# Tuning an antibody Fv against phosphoribosylpyrophosphate synthetase

The starting design is an antibody Fv modelled on a Bacteroidota phosphoribosylpyrophosphate synthetase sequence, possibly a single domain of the enzyme. All structures and mutation effects here come from computation and interface scoring, with nothing measured by experiment.

Target: MENYDTLSEAISNLQTRGYTVDFNLKEKHLECNALKLKIHPEDFDVDEMHRFEGMSSTDDNSVLYAISSKNGIKGLLVDAYGVYAENISEAMRKKLR

Starting Fv: VH: QVQLVESGGGVVQPGRSLRLSCAASGFTSSDDYMHWVRQAPGKGLEWVAIIYYDGNEKYYADSVKGRFTISRDNSKNTLHLQMNSLRAEDTAIYYCARATYDDSGGEEGTMMDVWGQGTTVTVSS VL: QSVLTQPPSVSEAPRQRVTISCSGSSSNIYLLLANWYQQFPGKAPKLLIYYGNKRPSGVSDRFSGSKSGTSASLAISGLQSEDEAYYYCAANDPKSYITVFGGGTKLTVL

Computed backbone of the complex, before any changes:
């Protein structure tokens, strides 16, 4: 339930709150390269979602997800303006709404 | 049956180079990670390096950074470790290992489930 | 660089249970995802436990993994002489992207 002015502020705050790994979005799962880990939709939840709008370009729009897994892994996923929307499964799309 | 066979070990003087190879047979995977792990005589296992399945991400133990380079050729199912500026403390048996996901459908970690038998590197003056 | 600490040796009588601990020197290492390996003298390591508590196919259910706080444990029940070996934990460090092995524990069956 925090409001943040910038993506950088949100990332920094969420990292101090335990969201310390980085997630990448794949078609059917999340991936954490540092932990060599896949997390499928049934095993994670979105705890917070934050939108950041730019003034002049779609490249300035971002969505930040704070995500936790059933086994307690907490991390961040950044979607830079819809790049992920075309290439993900329905199950993933539903979890990231 | 999945097998890994290392080669290229030998006896070399400090400061010299060796190139290790690891040939994989009996499988092909787009998701496999390959590792080098070493074991000095009478000592425990020490992780050395990883290369990700597409060959683009590589990470090294601090003890070998800047001296060792991991590489893979997926068309030939081979893994390599170029070892430069060798030191006495690099003396070890070098294993290659494959790591795969377990396809459990939930949270999937990787596991180094296939190991070679090792190749011995001895660095002595 | 992160360090994983294991007791250098443990021993126990046949048919009893033993545990081998693995703890991190840093709060950053993810021990809940720890892997455990068995190594007999002169042989390559063999995976026993992955992702903290999962067993690969073909590994006896006498081997189990668990985690508590900043530590992981391997338990071996019904000890047999064939269990004498070295046991290593390993885990990933999410900050440096590396894998770390523990120092290893020699199991002696008395």
């Amino acid at each position: 339930m925090e409001n943040y002015d910038t993506l950088s502020e949100a990332i920094s705050n969420l990292q101090t709150r335990g969201y310390t790994v980085d997630f990448n979005l794949k078609e059917k799962h999340l991936e954490c390269n540092a932990l060599k880990l896949k997390i499928h939709p049934e095993d994670f939840d979105v705890d917070e979602m934050h939108r950041f709008e730019g003034m002049s370009s779609t490249d300035d729009n971002s969505v930040l997800y704070a995500i936790s897994s059933k086994n307690g892994i907490k991390g961040l996923l950044v979607d830079a303006y819809g790049v992920y929307a075309e290439n993900i499964s329905e199950a993933m799309r539903k979890k990231l709404r | 049956q999945v097998q890994l066979v290392e080669s290229g070990g030998g006896v070399v003087q400090p400061g010299r180079s060796l190139r290790l190879s690891c040939a994989a047979s009996g499988f092909t995977s787009s998701d496999d990670y390959m590792h080098w792990v070493r074991q000095a005589p009478g000592k425990g296992l020490e992780w050395v390096a990883i290369i990700y399945y597409d060959g683009n991400e590589k990470y090294y133990a601090d003890s070998v950074k800047g001296r060792f380079t991991i590489s893979r050729d997926n068309s030939k199912n081979t893994l390599h470790l170029q070892m430069n500026s060798l030191r006495a403390e690099d003396t070890a048996i070098y294993y290659c290992a494959r790591a795969t996901y377990d396809d459990s459908g939930g949270e999937e970690g990787t596991m180094m489930d296939v190991w070679g038998q090792g190749t011995t590197v001895t660095v002595s003056s | 660089q992160s360090v994983l600490t294991q007791p250098p040796s443990v021993s126990e009588a046949p048919r009893q249970r033993v545990t081998i601990s693995c703890s991190g020197s840093s709060s950053n290492i993810y021990l809940l995802l720890a892997n455990w390996y068995q190594q007999f003298p002169g042989k390559a390591p063999k995976l026993l436990i992955y992702y903290g508590n999962k067993r690969p196919s073909g590994v006896s259910d006498r081997f189990s993994g668990s985690k508590s706080g900043t530590s992981a444990s391997l338990a071996i029940s019904g000890l047999q002489s064939e269990d004498e070996a070295y046991y290593y934990c390993a885990a990933n460090d999410p900050k440096s992207y590396i894998t770390v092995f523990g120092g290893g524990t020699k199991l002696t069956v008395l």

H: and L: mark the antibody's heavy and light chains, and residues without a prefix belong to the target. Numbering is sequential along each chain rather than following an antibody scheme.

CDR-H3 runs along the target's Lys36–Ile39 strand and the loop after it, with backbone hydrogen bonds from H:Thr110 to Lys36, H:Glu108 to Lys38 and H:Gly106 to His40. H:Glu107 reaches Asp43, Ser69 and Asn71, while H:Asp31 forms a salt bridge with Lys38. CDR-H2 meets Asn33 in a short helix, and the light chain covers the hydrophobic Val21, Leu35, Leu37 and Ile73.

Each step is made on, and compared with, the best design so far, called the template.

## Step 1: H:Glu107→Asn + L:Tyr51→Thr

This pair is inferior to the starting design by the score. Asn107 removes a negative charge near Asp43 and still hydrogen-bonds to Asn71, but it loses the bond to Ser69. The small L:Thr51 gives up the tyrosine's packing on Leu37, and H:Gly106 loses its backbone bond to His40. These losses probably outweigh any relief of charge repulsion.

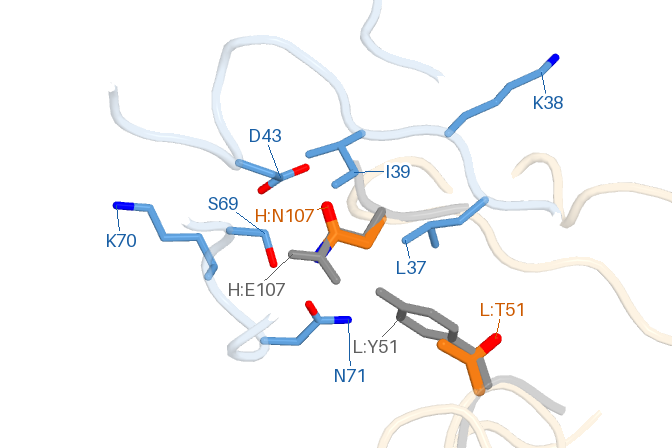
H:Glu107→Asn + L:Tyr51→Thr near Leu37, Asp43, Ser69 and Asn71, with old side chains in gray, new ones in orange and target residues in blue. Dashes in these pictures mark polar contacts in a single prediction; the text follows the consensus of the predictions, so the two can differ.

## Step 2: H:Glu57→Gln + H:Ala99→Glu

The double mutant is superior by the score and becomes the template. In CDR-H2, H:Gln57 keeps the hydrogen bond to Asn33 without carrying a charge. At the base of CDR-H3, where alanine had no lasting contact, H:Glu99 packs against Lys36 and forms a salt bridge with it. Pairing that lysine plausibly offsets a few contacts lost elsewhere, though this step cannot divide the credit.

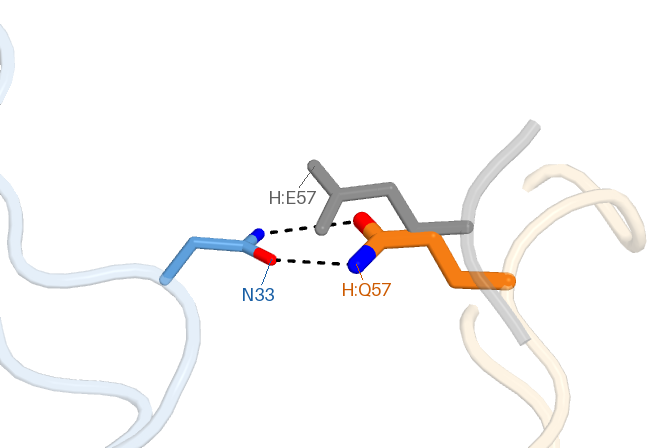
H:Glu57→Gln beside Asn33.

## Step 3: H:Glu107→Asp + L:Pro94→Tyr

The result is about level with the template, so neither mutation is kept. One methylene shorter, H:Asp107 hydrogen-bonds to Asn71 but misses Ser69 and puts its charge close to Asp43. In CDR-L3, L:Tyr94 packs on Leu35 as proline did. The tie could mean two neutral changes or two that cancel.

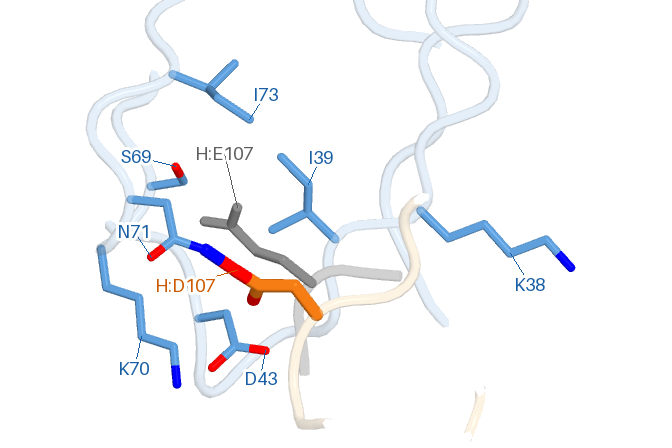
H:Glu107→Asp among Ile39, Asp43, Ser69 and Asn71.

## Step 4: H:Ile50→Leu

By the score, leucine is inferior here. The CDR-H2 isoleucine rests against Lys36, whereas leucine only grazes it, and L:Tyr30 also loses its packing on Leu35. The two side chains are equal in size, so the position of the branch appears to matter for supporting the lysine.

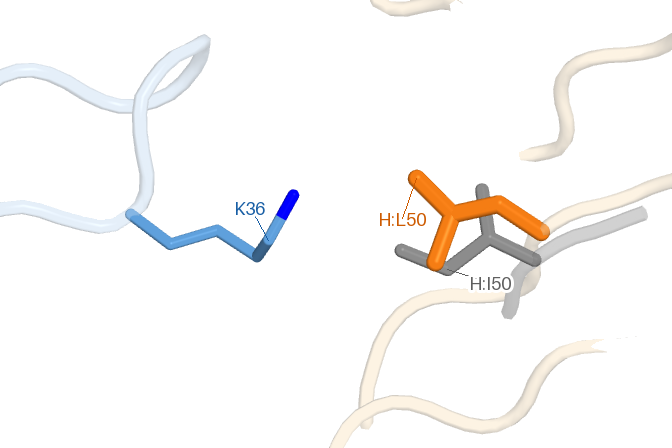
H:Ile50→Leu next to Lys36.

## Step 5: L:Leu32→Gly

Removing this side chain makes little difference, and the template stays. The CDR-L1 leucine only brushes Asn71, Gly72 and Ile73, and glycine makes no lasting contact. Nearby interactions reshuffle: L:Tyr51 gains a hydrogen bond to Asn71 while L:Leu33 leaves Ile73. This looks like a forgiving edge of the interface.

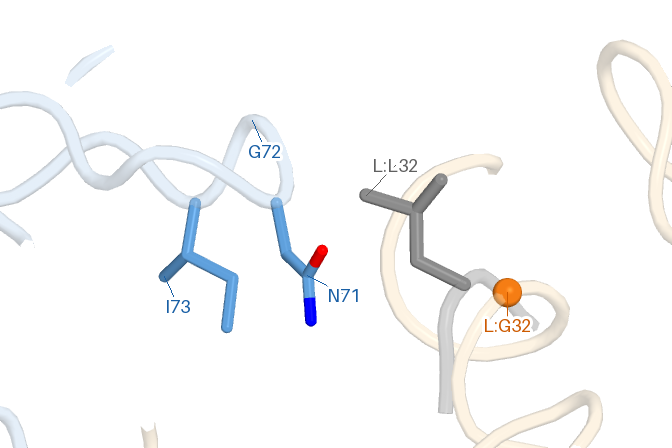
L:Leu32→Gly near Asn71, Gly72 and Ile73.

## Step 6: H:Thr110→Trp

This mutant is far inferior by the score. Threonine sits against Lys36 in CDR-H3, but with tryptophan the complex cannot be placed reliably, so there are no new contacts to read. A likely explanation is that the indole ring is too large for the space around the lysine.

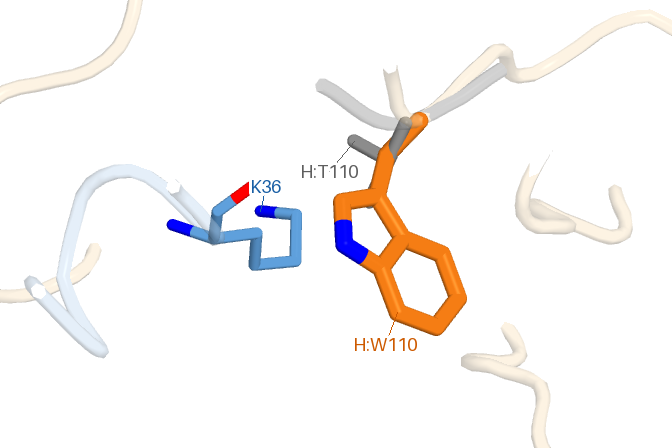
H:Thr110→Trp at Lys36.

## Step 7: H:Gly109→Pro

Proline is superior by the score, giving a new template. Like glycine, it makes only glancing contact with Lys36 and Leu37. Elsewhere, L:Pro94 gains packing on Val21, while H:Glu107 loses Ile39 and its bonds to the backbone of Lys70 and Asn71. The contacts do not clearly explain the gain. Proline restricts the backbone and may hold CDR-H3 in a shape that suits the target strand.

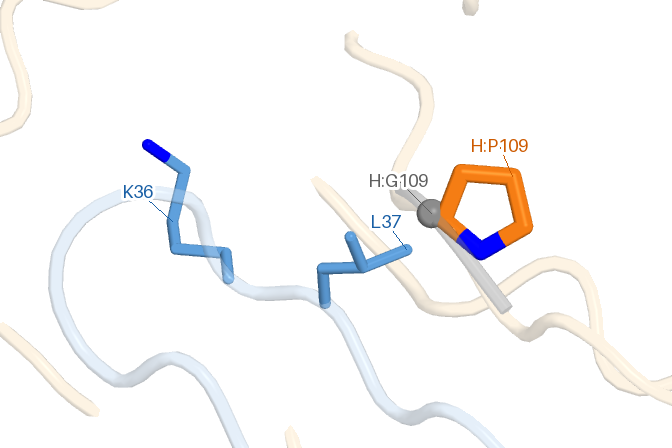
H:Gly109→Pro alongside Lys36 and Leu37.

## Step 8: H:Ile50→Val + L:Tyr51→Gln

Together these are inferior by the score. H:Val50 keeps isoleucine's branching but is a carbon short and hardly reaches Lys36. L:Gln51 only skims Leu37 and Asn71, where the CDR-L2 tyrosine ring packs on both. Either loss could be responsible, and both echo the thinner packing of steps 1 and 4.

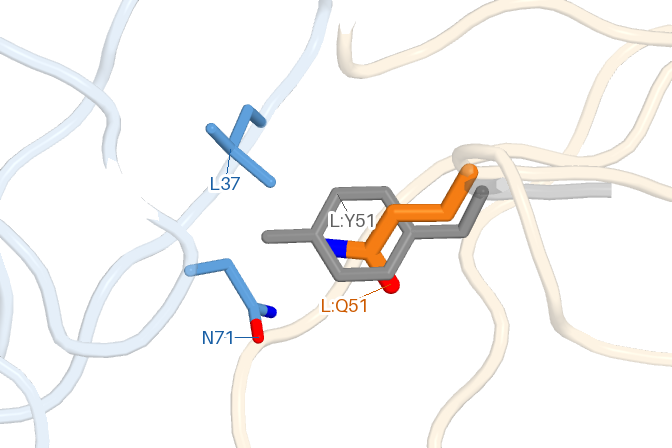
L:Tyr51→Gln facing Leu37 and Asn71.

## Step 9: H:Tyr33→Glu + L:Leu32→Ile

The score puts this variant far below the template. In CDR-H1, H:Tyr33 packs on Lys36, while glutamate scarcely contacts it and forms no salt bridge. L:Ile32 shifts that position's packing from Gly72 to Asn71. Since L:Leu32 tolerates even glycine, the lost aromatic ring is the likelier cause, perhaps compounded by a second acid near a lysine already paired with H:Glu99.

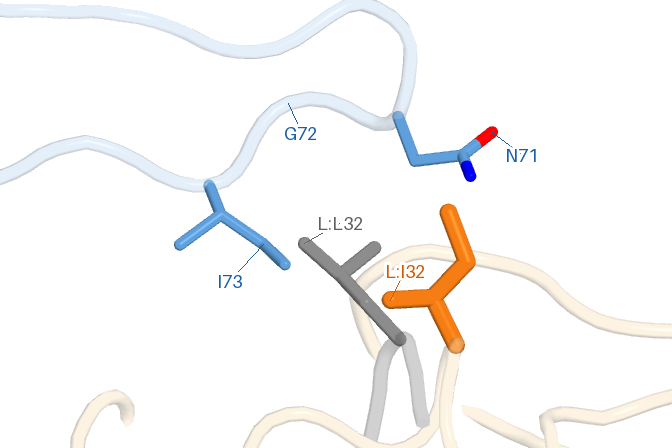
L:Leu32→Ile by Asn71, Gly72 and Ile73.

## Step 10: H:Gln57→Glu

Restoring the original glutamate is inferior by the score. Glutamine hydrogen-bonds to Asn33, while glutamate now makes no stable target contact. An amide can both donate and accept hydrogen bonds, which may suit an asparagine partner, although glutamate does make the bond in the starting design. This isolates half of step 2 and shows that H:Gln57 contributes in the current template.

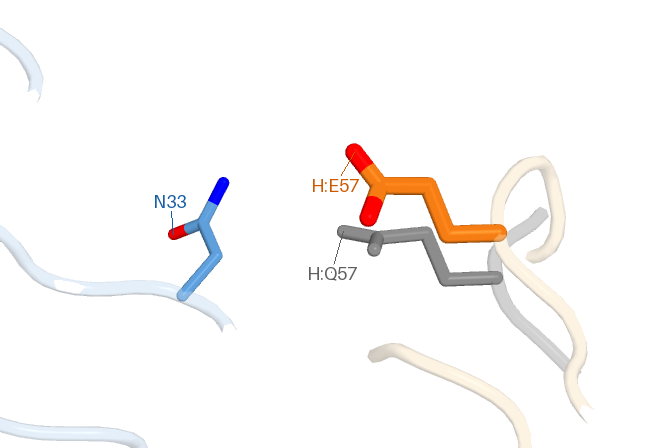
H:Gln57→Glu opposite Asn33.

## Step 11: L:Ile98→Thr

The score is essentially unchanged, and isoleucine is retained. Neither side chain has a lasting contact with the target, so trading a hydrophobic group for a small polar one at this CDR-L3 position apparently leaves the interface alone.

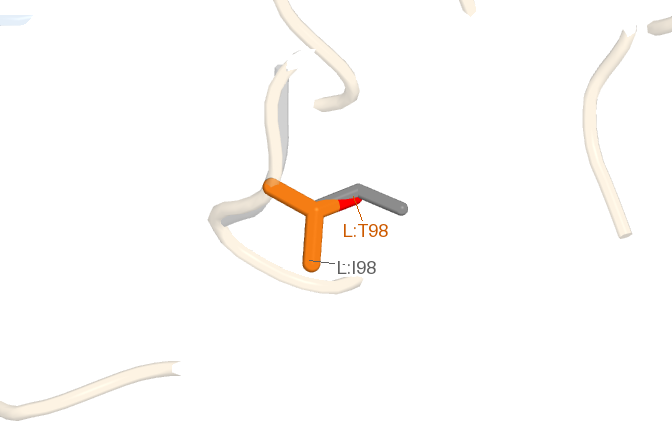
L:Ile98→Thr, with no target residue close enough to be drawn.

## Step 12: H:Tyr53→Pro + L:Pro94→Tyr

This combination is superior by the score and takes over as the template. L:Tyr94 lies on Thr20 and Val21, where proline covered Val21 and Leu35. H:Pro53, like the tyrosine before it, has no steady target contact, so any effect is probably through the shape of CDR-H2.

H:Thr110 gains a hydrogen bond to the Lys36 backbone and L:Leu32 packs on Ile73, while the H:Asp31 salt bridge to Lys38 disappears. The new aromatic contact is a plausible benefit, but L:Tyr94 also features in the tie of step 3, and neither mutation is tested alone.

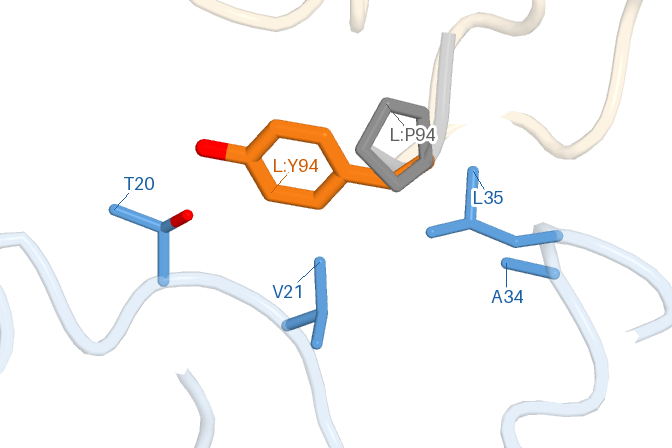
L:Pro94→Tyr near Thr20, Val21, Ala34 and Leu35.

## Step 13: H:Glu107→Lys + L:Leu33→Ile

The pair proves inferior by the score. H:Lys107 touches Asp43 but forms no salt bridge, and it loses the hydrogen bonds to Asp43, Ser69 and the Asn71 backbone. L:Ile33 keeps Ile73 and adds Leu35. That makes the lysine the stronger suspect: this site seems to value hydrogen-bond acceptors over a charge opposite to that of Asp43.

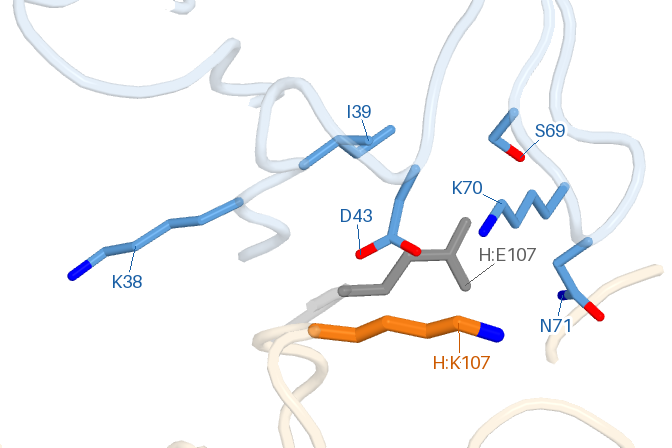
H:Glu107→Lys among Asp43, Ser69, Lys70 and Asn71.

## Step 14: H:Tyr33→Trp + H:Gly106→Tyr

By the score, the two larger aromatics are inferior to the template. H:Trp33 still packs on Lys36. H:Tyr106 reaches Asp43 but loses glycine's backbone bond to His40, possibly because the loop needs glycine's flexibility to make it. A new salt bridge from H:Glu108 to Lys38 is not enough to compensate, and either mutation may contribute to the drop.

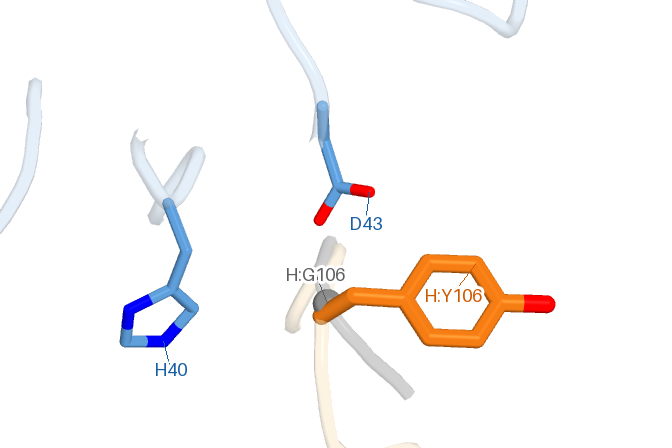
H:Gly106→Tyr near His40 and Asp43.

## Step 15: H:Glu108→Trp

Tryptophan here is far inferior by the score. Glutamate pairs its backbone with that of Lys38, packs on Lys38 and His40, and hydrogen-bonds to His40. Tryptophan exchanges all of this for packing on Leu37, and H:Thr110 loses its bond to Lys36 as well. The bulky ring probably disturbs how CDR-H3 lines up with the strand.

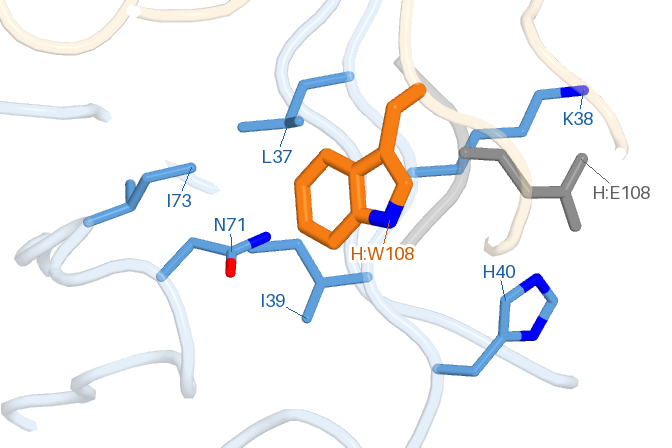
H:Glu108→Trp beside Leu37, Lys38 and His40.

## Step 16: H:Thr110→Gln + L:Tyr94→His

This variant comes out inferior by the score. H:Gln110 keeps threonine's contacts with Lys36 and adds a hydrogen bond to the Leu35 backbone. L:His94 keeps Thr20 but trades Val21 for Leu35, and L:Leu32 leaves Ile73. With other contacts gained on Lys36 and Lys38, the cause is unclear. Poorer hydrophobic coverage and crowding by the longer glutamine are both possible.

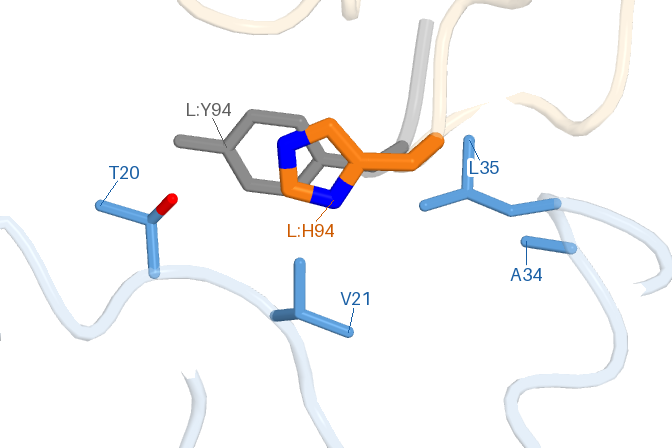
L:Tyr94→His near Thr20, Val21, Ala34 and Leu35.

## Step 17: H:Tyr33→Gly + L:Tyr97→Arg

Replacing both tyrosines is far inferior by the score, and no dependable binding arrangement is predicted. In the template, H:Tyr33 packs on Lys36 and L:Tyr97 on Asn33 and Ala34. Glycine presumably leaves a gap, while arginine would bring a positive charge near a lysine-rich surface. Their effects cannot be separated.

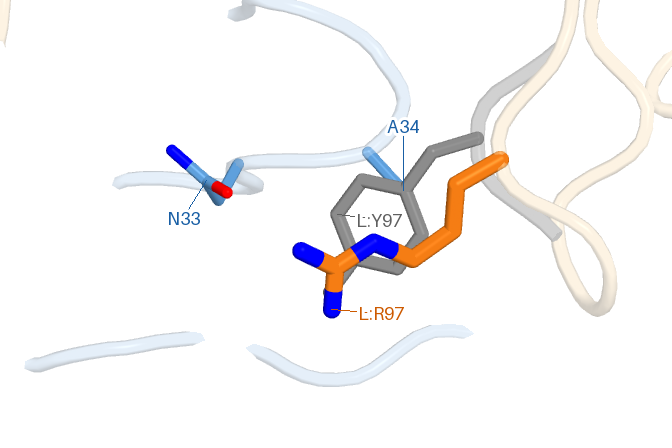
L:Tyr97→Arg laid onto the template's pose, next to Asn33 and Ala34.

## The final design and what this target wants

The best design is the template from step 12, which is far superior to the start by the score and has a confidently predicted interface. It carries H:Tyr53→Pro + H:Glu57→Gln + H:Ala99→Glu + H:Gly109→Pro + L:Pro94→Tyr.

Final Fv: VH: QVQLVESGGGVVQPGRSLRLSCAASGFTSSDDYMHWVRQAPGKGLEWVAIIYPDGNQKYYADSVKGRFTISRDNSKNTLHLQMNSLRAEDTAIYYCARETYDDSGGEEPTMMDVWGQGTTVTVSS VL: QSVLTQPPSVSEAPRQRVTISCSGSSSNIYLLLANWYQQFPGKAPKLLIYYGNKRPSGVSDRFSGSKSGTSASLAISGLQSEDEAYYYCAANDYKSYITVFGGGTKLTVL

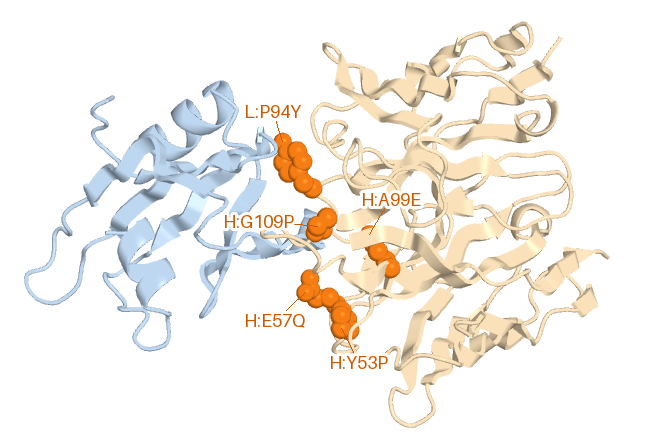
The whole final complex, with the target in pale blue, the Fv in pale orange and side chains that differ from the start as orange spheres.

The predictions favor a close-fitting pocket around Lys36: an aromatic ring at H:Tyr33, the particular shape of H:Ile50, a compact H:Thr110 and a single acidic partner at H:Glu99. Next to it, Asn33 is best served by the neutral amide of H:Gln57.

Along the strand and the following loop, they favor a CDR-H3 that preserves its backbone hydrogen bonds. H:Glu108 engages Lys38 and His40, H:Gly106 pairs with His40, and proline is preferred to glycine at H:109. An acid at H:107 appears to suit the Ser69–Asn71 region despite the nearby Asp43.

On the light-chain side, the models favor tyrosines covering the target, with L:Tyr51 on Leu37, L:Tyr94 on Thr20 and Val21, and L:Tyr97 on Asn33 and Ala34, though this evidence comes from paired mutations. L:Leu32 and L:Ile98 each tolerate a smaller residue.

The predictions argue most strongly against tryptophan at H:108 or H:110 and against variants that strip the ring from H:33. They also discourage judging a mutation by charge alone, since neither the added acid near Lys36 at H:33 nor the added base near Asp43 at H:107 forms a salt bridge.